Single swaps and pairs in an antibody Fv against a bacterial polyketide cyclase/dehydrase

The target is a polyketide cyclase/dehydrase from Alteromonadaceae, and the sequence shown may be one domain of it.

Target sequence: MNALSAGLVPAMVISLSAHAEVKGIGEYGFIIENRVQVATSPEVSWSALVNDVGKWWPGDHSWFGKAENFSIAASAGGCFCEISGENQVQHMQVEVVQPPGLLRMTGGLGPLQSMGLYGALDWKLSGTDTGTEIVLTYKVHGFNPEGFKELAPIVDHVQGLQLGGLKDYLSADGPTK

Starting antibody, heavy and light variable domains: VH: EVKLLESGPGLVAPSESLSITCTISGFSNTDGDVSWIRQPPGKGLEWLGVIGEFGQTHFNSLFKSRLSITRDNSKSQVFLEMDSLQTDDTAMYYCAKSLLGPVILYWGQGTSVTVSS VL: EIVMTQSPKFMSTSIGDRVNITCKATQNVDELLTWYQQKPGQSPQALIFLAEYQATGVPARFTGSGSGTDFTLTINNVKSEDLADYFCLQESSYPLTFGSGTKLEIK

Folding the sequences together gives this model.
């Protein structure tokens, strides 16, 4: 958005670095993308992603009420799990681990499982002059009789909040482990 | 196509309790968050509370002491209980549902509740 | 609690006109703002969610804009069936709070 001369066009349209986008919607699925910039190195950012998910995942995005119940086993075939006593959810399965740049998981994250939806969720970390860009891409497919026009923007927003949790964690004194 | 239908008593005597059932039907996403909302005659909408898929609740503090929200996922039903009704609790009562997350997209037709002796 | 100030409370307009209805929040609600239409004798129906996305079946002439604290619902090319009450809802924090409503009438 090009500003005219000084002060006449408000420039508060975009918060710095946050970017969420519905990339496409089709009959049998959708693609969404969320981006953030963090000041931490790719290696520190990666460690927070895979080792500290229980500290940065939004607590109200949980089945059992606490973010601390979440873990990622960062190995091929590993679980992105939420466990509380006897109650367990595999939210996604880990398929690709290429530290510090790529974590790929597959499945229907959270409530998408019961909707019969499935997809590939990629966390891509790329070094920048000022730290790391983290790009979260979810390519979802399946049958939804109501279509994806409403679902896709909502999933995009929800994942923006989840990625925002990681960003906030990395911006504070978060990664201590 | 998600559908919600409220079923309630219609008429309640002052100081008595209200019980309303929300029955959810449709092919997909019959689980998930359900809110209760009311609309007094000629007035705006008031959010009463919400119940999540696994029974977690939040209540509007104005009503918290006299509200209970529960669900039975095996029947796809959500229940509103409200105690100690007074005449100003007369309203249309709605259940409403999110697709996922906080965004409310689907509303029932509402059930009218009149509090009168 | 977040107070949603909706204006105008009443608007009289002509078929074909463009109408703007605004909601202002007392605190940042990001994009978590939904617009509803309530026709006489009916329950509310979603028009716009996440401030800008059209709900299923909503005509393209309904659009939404804004983020943070200031939000606008725009009705382009008003039609007779648009006679209704309109409400916003913030969904950012509990308790969820509605705007007081706008009654739209056709001259």
């Amino acid at each position: 958005m090009n500003a005219l001369s000084a002060g006449l066009v408000p420039a508060m349209v975009i918060s710095l670095s946050a970017h969420a986008e519905v990339k496409g919607i089709g009959e049998y699925g959708f693609i969404i993308e969320n981006r953030v910039q963090v000041a931490t190195s790719p290696e520190v950012s990666w460690s927070a992603l895979v080792n500290d998910v229980g500290k940065w995942w939004p607590g109200d995005h949980s089945w059992f009420g606490k973010a601390e119940n979440f873990s990622i086993a960062a190995s091929a075939g590993g679980c992105f799990c939420e466990i509380s006593g006897e109650n367990q959810v595999q939210h996604m399965q880990v398929e690709v681990v290429q530290p510090p740049g790529l974590l790929r998981m597959t499945g229907g994250l959270g409530p998408l499982q019961s909707m019969g939806l499935y997809g590939a969720l990629d966390w891509k970390l790329s070094g920048t002059d000022t730290g790391t860009e983290i790009v979260l891409t979810y390519k979802v497919h399946g049958f939804n009789p109501e279509g994806f026009k409403e679902l896709a923007p909502i999933v995009d927003h929800v994942q923006g909040l989840q990625l925002g949790g990681l960003k906030d964690y990395l911006s504070a004194d978060g990664p201590t482990k | 196509e998600v559908k919600l239908l409220e079923s309630g008593p219609g008429l309640v005597a002052p100081s008595e309790s209200l019980s309303i059932t929300c029955t959810i039907s449709g092919f997909s996403n019959t689980d998930g968050d359900v809110s209760w909302i009311r609309q007094p005659p000629g007035k705006g909408l008031e959010w009463l509370g919400v119940i999540g898929e696994f029974g977690q609740t939040h209540f509007n503090s104005l009503f918290k002491s006299r509200l209970s929200i529960t669900r039975d996922n095996s029947k796809s039903q959500v229940f509103l209980e409200m105690d100690s009704l007074q005449t100003d609790d007369t309203a249309m009562y709605y259940c409403a549902k999110s697709l996922l997350g906080p965004v409310i997209l689907y509303w029932g037709q509402g059930t009218s509740v009149t509090v009168s002796s | 609690e977040i107070v949603m100030t909706q204006s105008p409370k009443f608007m009289s307009t002509s078929i074909g006109d463009r109408v703007n209805i605004t909601c202002k929040a007392t605190q940042n609600v990001d994009e978590l703002l939904t617009w509803y239409q309530q026709k006489p004798g009916q329950s509310p129906q979603a028009l716009i969610f996440l401030a800008e996305y059209q709900a299923t079946g909503v005509p393209a002439r309904f659009t939404g804009s804004g983020s943070g604290t200031d939000f606008t619902l725009t009705i382009n090319n008003v039609k007779s069936e648009d006679l209704a009450d309109y409400f916003c809802l913030q969904e950012s924090s509990y308790p969820l709070t509605f705007g007081s409503g706008t009654k739209l009438e056709i001259k």

Every structure and every binding effect described here is computed by a model; none has been measured in an experiment. The prefixes H: and L: mark the antibody's heavy and light chains, numbered sequentially along each chain as shown. "The parent" is the best design so far.

The first candidate carries two swaps, H:phenylalanine 54 to tyrosine in CDR-H2 and H:leucine 99 to valine in CDR-H3. Together they are predicted to leave binding about where it was, so the parent stays. H:Tyr54 still lies against target Trp63, as H:Phe54 did. H:Leu99 touches target Glu150, Leu151 and Ile154, while the shorter valine keeps only Leu151. The pose also shifts, and the contacts alone don't show why the lost ones cost so little.

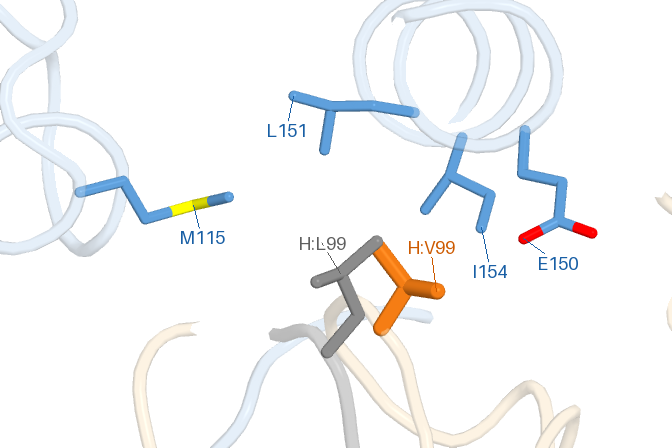
H:leucine 99 to valine, with the old side chain in gray, the new one in orange and target Met115, Glu150, Leu151 and Ile154 in blue. Each close-up shows one of several predicted models, with close polar atoms joined by dashes; the description keeps to bonds found in a majority of the models.

The next candidate changes L:phenylalanine 49 to asparagine, at a framework position beside CDR-L2. This is predicted to impair binding severely, and the parent is kept. In the parent, the phenylalanine rests on target Glu150, Pro153 and Ile154. With asparagine, the model can no longer place the antibody on the target with confidence. A likely reason is that a small polar side chain cannot replace a large aromatic one against proline and isoleucine.

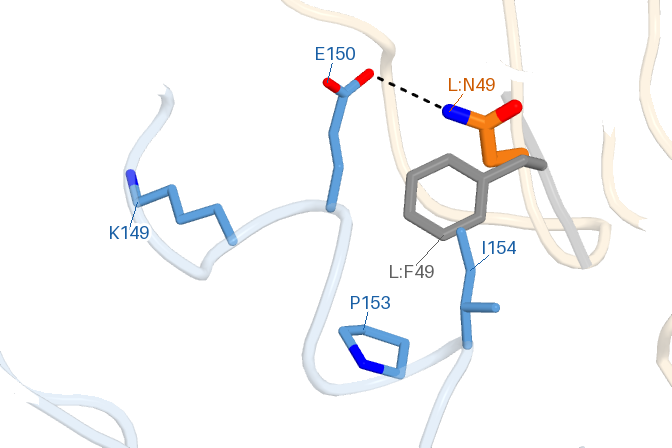
L:phenylalanine 49 to asparagine, near target Lys149, Glu150, Pro153 and Ile154.

In CDR-H2, H:glutamine 56 is exchanged for valine. The modelled interface improves, and this candidate becomes the parent. The glutamine had little more than a glancing contact with target Ser62. The valine instead sits against target Phe64 and Gly65, in a slightly different pose. The gain probably reflects a nonpolar side chain meeting a nonpolar patch.

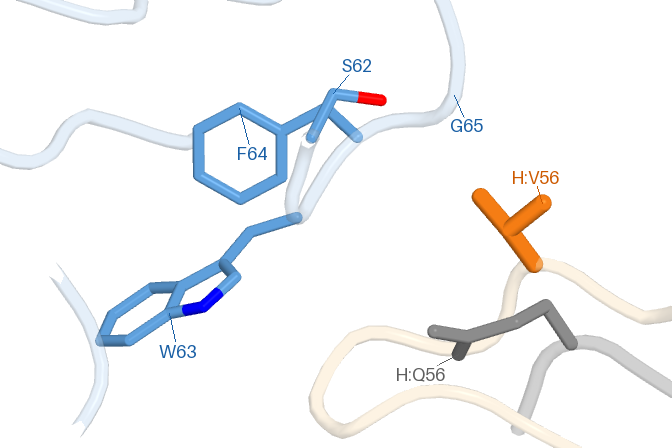
H:glutamine 56 to valine, near target Ser62, Trp63, Phe64 and Gly65.

Two heavy-chain swaps come next, H:phenylalanine 27 to glutamine in CDR-H1 and H:phenylalanine 54 to isoleucine in CDR-H2. Predicted affinity is essentially unchanged, and the parent stands. H:Gln27 still touches target Pro145, and H:Ile54 still covers target Trp63 and Phe64. As the pose shifts, H:Glu53 gains a hydrogen bond to target Ser114 and H:Pro102 reaches target Val158, but H:Tyr106 loses its hydrogen bond to target Glu150. These gains and losses may roughly cancel.

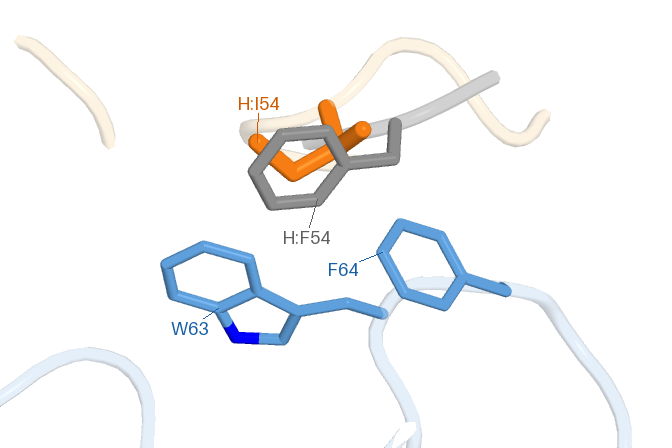
H:phenylalanine 54 to isoleucine, near target Trp63 and Phe64.

Another pair joins H:phenylalanine 54 to tyrosine with L:leucine 50 to arginine, the latter in CDR-L2. The pair is expected to reduce affinity drastically, and it is not carried forward. L:Leu50 had been nestled among target Pro153, Ile154 and His157; now neither new side chain has a reliable position. Tyrosine at H:54 was tolerated earlier, in another pairing, so suspicion falls on placing a charged arginine in a largely nonpolar contact. This pair alone cannot prove it.

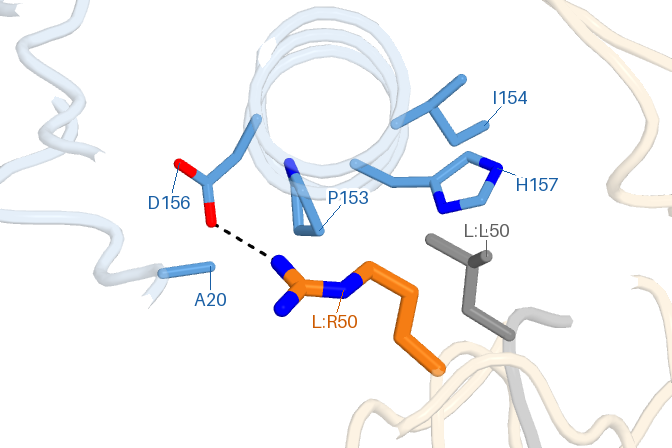
L:leucine 50 to arginine, near target Ala20, Pro153, Ile154, Asp156 and His157.

H:glutamic acid 53 to glutamine, in CDR-H2, removes a negative charge while keeping nearly the same size. It is predicted to improve binding, and it becomes the parent. Yet the residue itself only grazes target Trp63, both before and after. Elsewhere, the shifted pose brings H:Pro102 against target Val158 and gives up the H:Tyr106 hydrogen bond to target Glu150. The contacts do not clearly account for the gain.

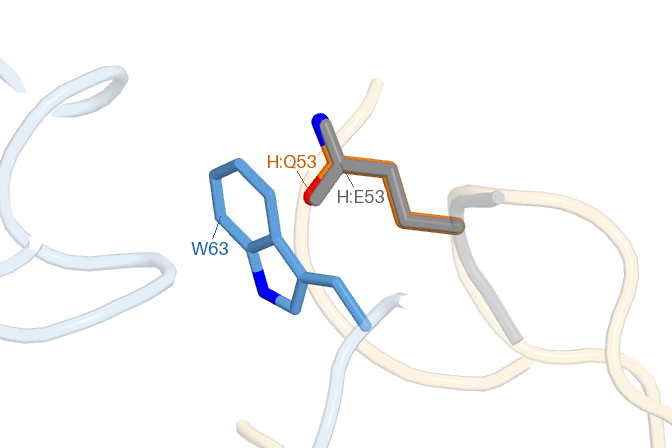
H:glutamic acid 53 to glutamine, near target Trp63.

H:phenylalanine 54 is then swapped for methionine. Binding is predicted to hold level, with no case for replacing the parent. The flexible methionine covers the same two target residues, Trp63 and Phe64, and H:Gln53 now leans on Trp63 as well. Methionine is nonpolar and fairly large, which probably lets it stand in for the aromatic ring here.

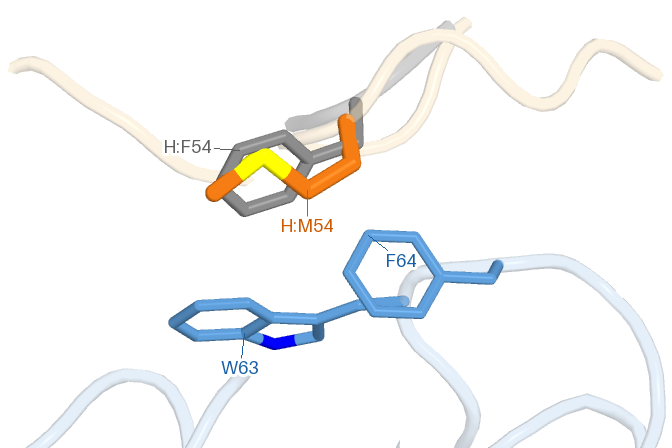
H:phenylalanine 54 to methionine, near target Trp63 and Phe64.

In CDR-H1, H:aspartic acid 31 to arginine reverses a charge and adds length. The modelled interface deteriorates, and the parent remains. The aspartate made only slight contact with target Pro111, Ser114 and Met115. The arginine does more locally: it hydrogen-bonds to Ser114, including its backbone, and lies on Met115. H:Tyr106 also regains its hydrogen bond to target Glu150. But H:Phe54 loses target Phe64, and H:Val56 loses both Phe64 and Gly65. The new polar contacts apparently do not repay that lost nonpolar packing.

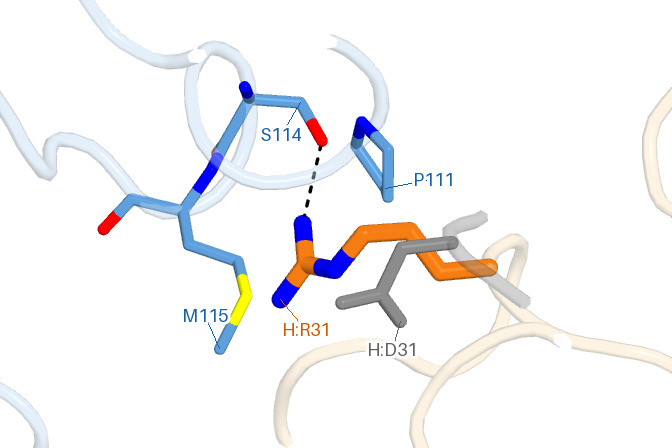
H:aspartic acid 31 to arginine, near target Pro111, Ser114 and Met115.

H:leucine 105 to isoleucine, in CDR-H3, changes the shape of a side chain but not its nonpolar character. It is predicted to impair binding, so the parent is unchanged. Leucine rests on target Glu150, whereas isoleucine scarcely reaches it. Contacts from H:Leu100 to target Leu151 and from H:Pro102 to target Val158 disappear too. Shape, rather than polarity, seems to matter at this position.

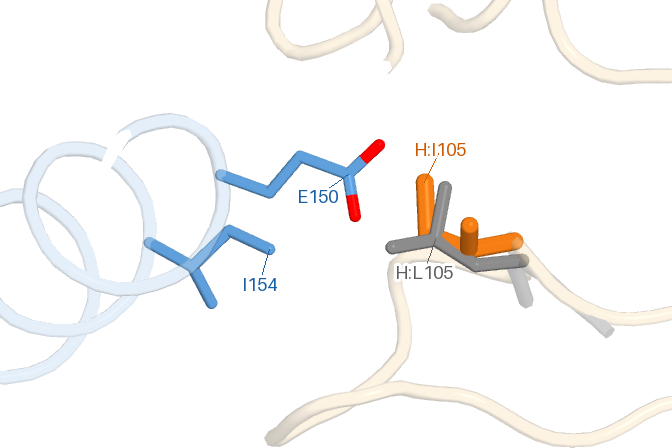
H:leucine 105 to isoleucine, near target Glu150 and Ile154.

Two neighbours in CDR-H3 change together, H:leucine 100 to tyrosine and H:glycine 101 to glutamic acid. The pair is predicted to improve binding and becomes the parent. H:Leu100 already met target Pro111, Leu151, Ile154 and Val155. The tyrosine keeps all four, adds Leu112 and Val158, and hydrogen-bonds to the backbone of target Leu109. H:Gly101 had no steady contact, while H:Glu101 lies against target His61 and Pro111. A larger side chain that is both aromatic and polar plausibly helps at 100, but the two contributions are not separated.

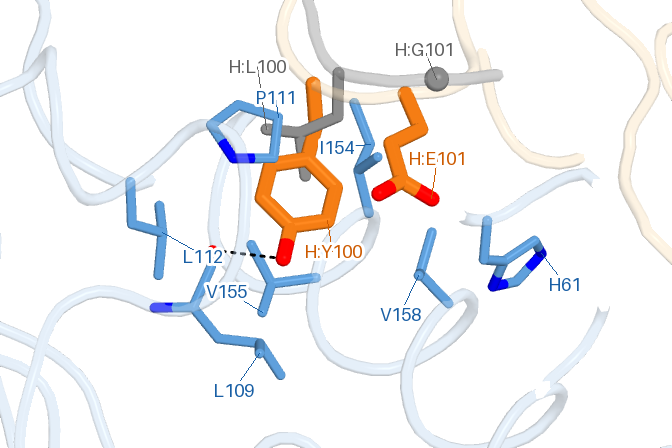
H:leucine 100 to tyrosine and H:glycine 101 to glutamic acid, near target His61, Leu109, Pro111, Leu112, Ile154, Val155 and Val158.

The following candidate pairs H:leucine 99 to glycine with L:leucine 50 to arginine. Affinity is expected to fall drastically, and the parent stays. H:Leu99 had held target Glu150, Leu151 and Ile154, and L:Leu50 had held Pro153, Ile154 and His157. Neither replacement is confidently placed. Glycine has no side chain to fill its space and arginine brings a charge, so either could be at fault. This is, however, the second failed pair to contain arginine at L:50.

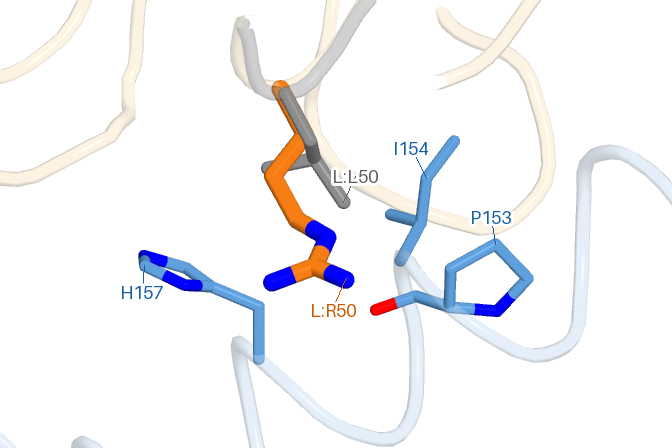
L:leucine 50 to arginine, laid onto the earlier design's pose, near target Pro153, Ile154 and His157.

L:alanine 55 to tyrosine, in CDR-L2, puts a large aromatic side chain where a tiny one had been. Predicted binding stays much the same, and the parent is retained. The alanine scarcely met target Glu150; the tyrosine lies fully against it. That extra contact appears to be worth little, perhaps because an acidic residue offers an aromatic ring less than a nonpolar surface would.

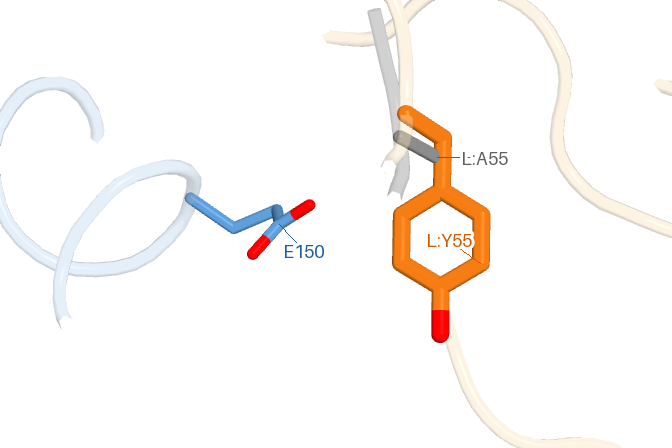
L:alanine 55 to tyrosine, near target Glu150.

H:leucine 99 to phenylalanine enlarges a nonpolar side chain in CDR-H3. The swap is predicted to impair binding and is dropped. The phenylalanine keeps target Leu151 and Ile154, loses Glu150, and adds Pro111, Leu112, Met115 and Val155. In the same model, H:Tyr100 loses its hydrogen bond to the Leu109 backbone and its contacts with Leu112 and Leu151. The bulkier ring probably crowds its neighbour, so more contacts for one residue do not mean a better interface.

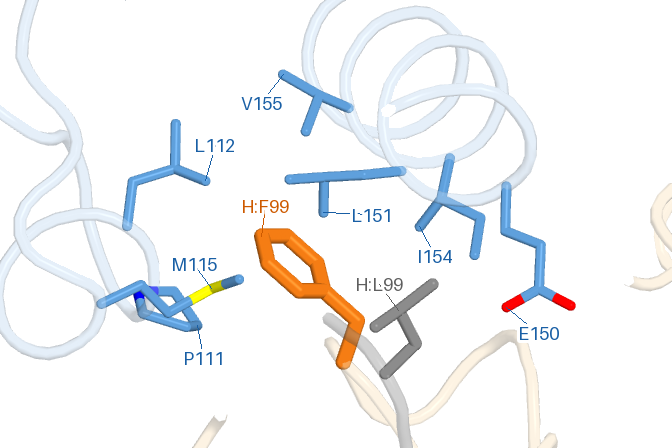
H:leucine 99 to phenylalanine, near target Pro111, Leu112, Met115, Glu150, Leu151, Ile154 and Val155.

L:tyrosine 53 to lysine is combined with L:alanine 55 to tyrosine. The pair is predicted to bind about as well as the parent, which is kept. L:Lys53 still touches target Pro153, as the tyrosine did, and L:Tyr55 again lies on Glu150. Since the change at 55 was also neutral alone, lysine at 53 seems to add no clear benefit or harm.

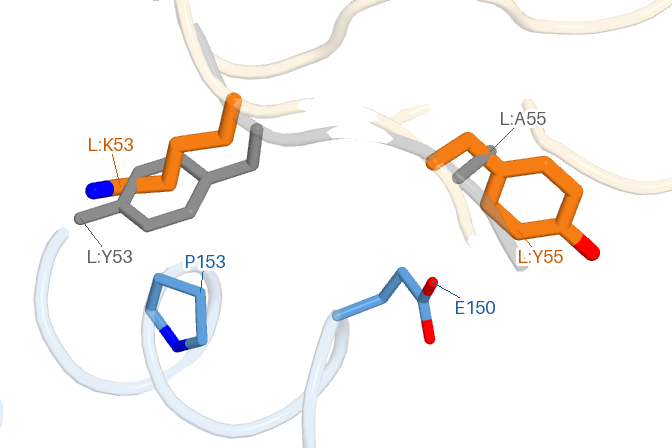
L:tyrosine 53 to lysine and L:alanine 55 to tyrosine, near target Glu150 and Pro153.

H:tyrosine 100 to arginine replaces an aromatic side chain with a charged one. It is expected to reduce affinity, and the parent holds. The arginine keeps target Pro111, Ile154 and Val158 but loses Leu112, Leu151, Val155 and the hydrogen bond to the Leu109 backbone. H:Glu101 also leaves Pro111, and H:Pro102 leaves Ile154 and Val158. A positive charge is probably a poor match for so nonpolar a surface.

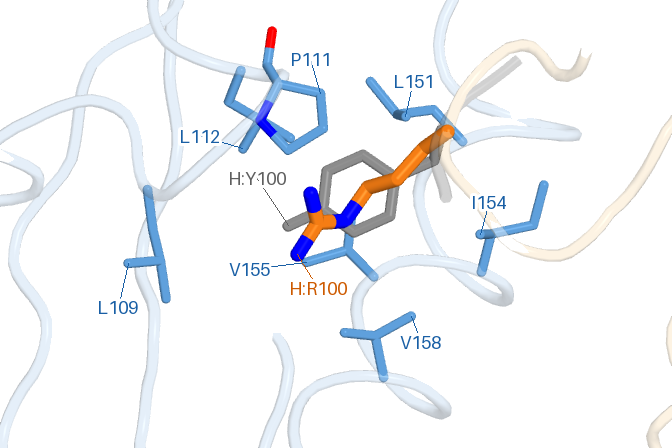
H:tyrosine 100 to arginine, near target Leu109, Pro111, Leu112, Leu151, Ile154, Val155 and Val158.

The best design overall is therefore the one carrying H:Gln53, H:Val56, H:Tyr100 and H:Glu101. It is predicted to bind far better than the starting antibody.

Best design, heavy and light variable domains: VH: EVKLLESGPGLVAPSESLSITCTISGFSNTDGDVSWIRQPPGKGLEWLGVIGQFGVTHFNSLFKSRLSITRDNSKSQVFLEMDSLQTDDTAMYYCAKSLYEPVILYWGQGTSVTVSS VL: EIVMTQSPKFMSTSIGDRVNITCKATQNVDELLTWYQQKPGQSPQALIFLAEYQATGVPARFTGSGSGTDFTLTINNVKSEDLADYFCLQESSYPLTFGSGTKLEIK

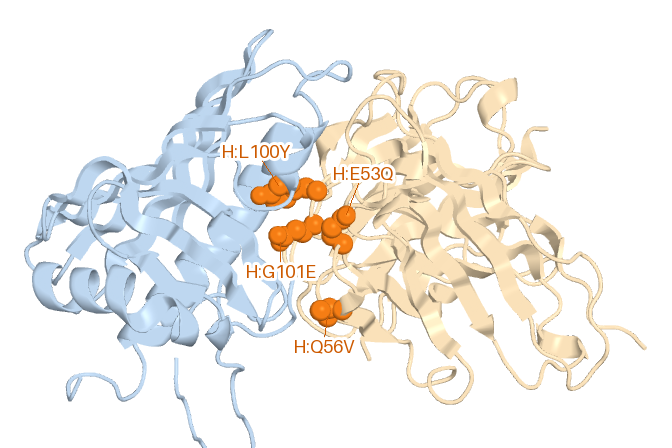
The whole modelled complex, with the target in pale blue, the antibody in pale orange and the side chains that differ from the start as orange spheres.

The predictions favor a binder that covers this target's nonpolar surface with well-fitted, mostly uncharged side chains. At the centre, H:100 favors tyrosine over arginine, spanning target Pro111 to Val158; its advantage over leucine was seen only alongside H:Glu101. Next to it, H:99 suits a mid-sized nonpolar residue: leucine serves well, phenylalanine is too much, valine passed in a pair, and glycine appeared only in a pair that failed. H:105 prefers leucine to isoleucine.

Around target Trp63 and Phe64, H:54 accepts several sizeable, largely nonpolar side chains, though tyrosine and isoleucine were tried only in pairs. Valine at H:56 helps, as does glutamine rather than glutamate at H:53, for reasons the contacts leave open. On the light chain, L:49 needs its phenylalanine rather than asparagine, and L:50 is best left as leucine, since arginine occurs in both failed pairs there. L:53 and L:55 look permissive. What to avoid is charge or small polar groups against the nonpolar patches, and any new contact, such as arginine at H:31, that pulls established packing away.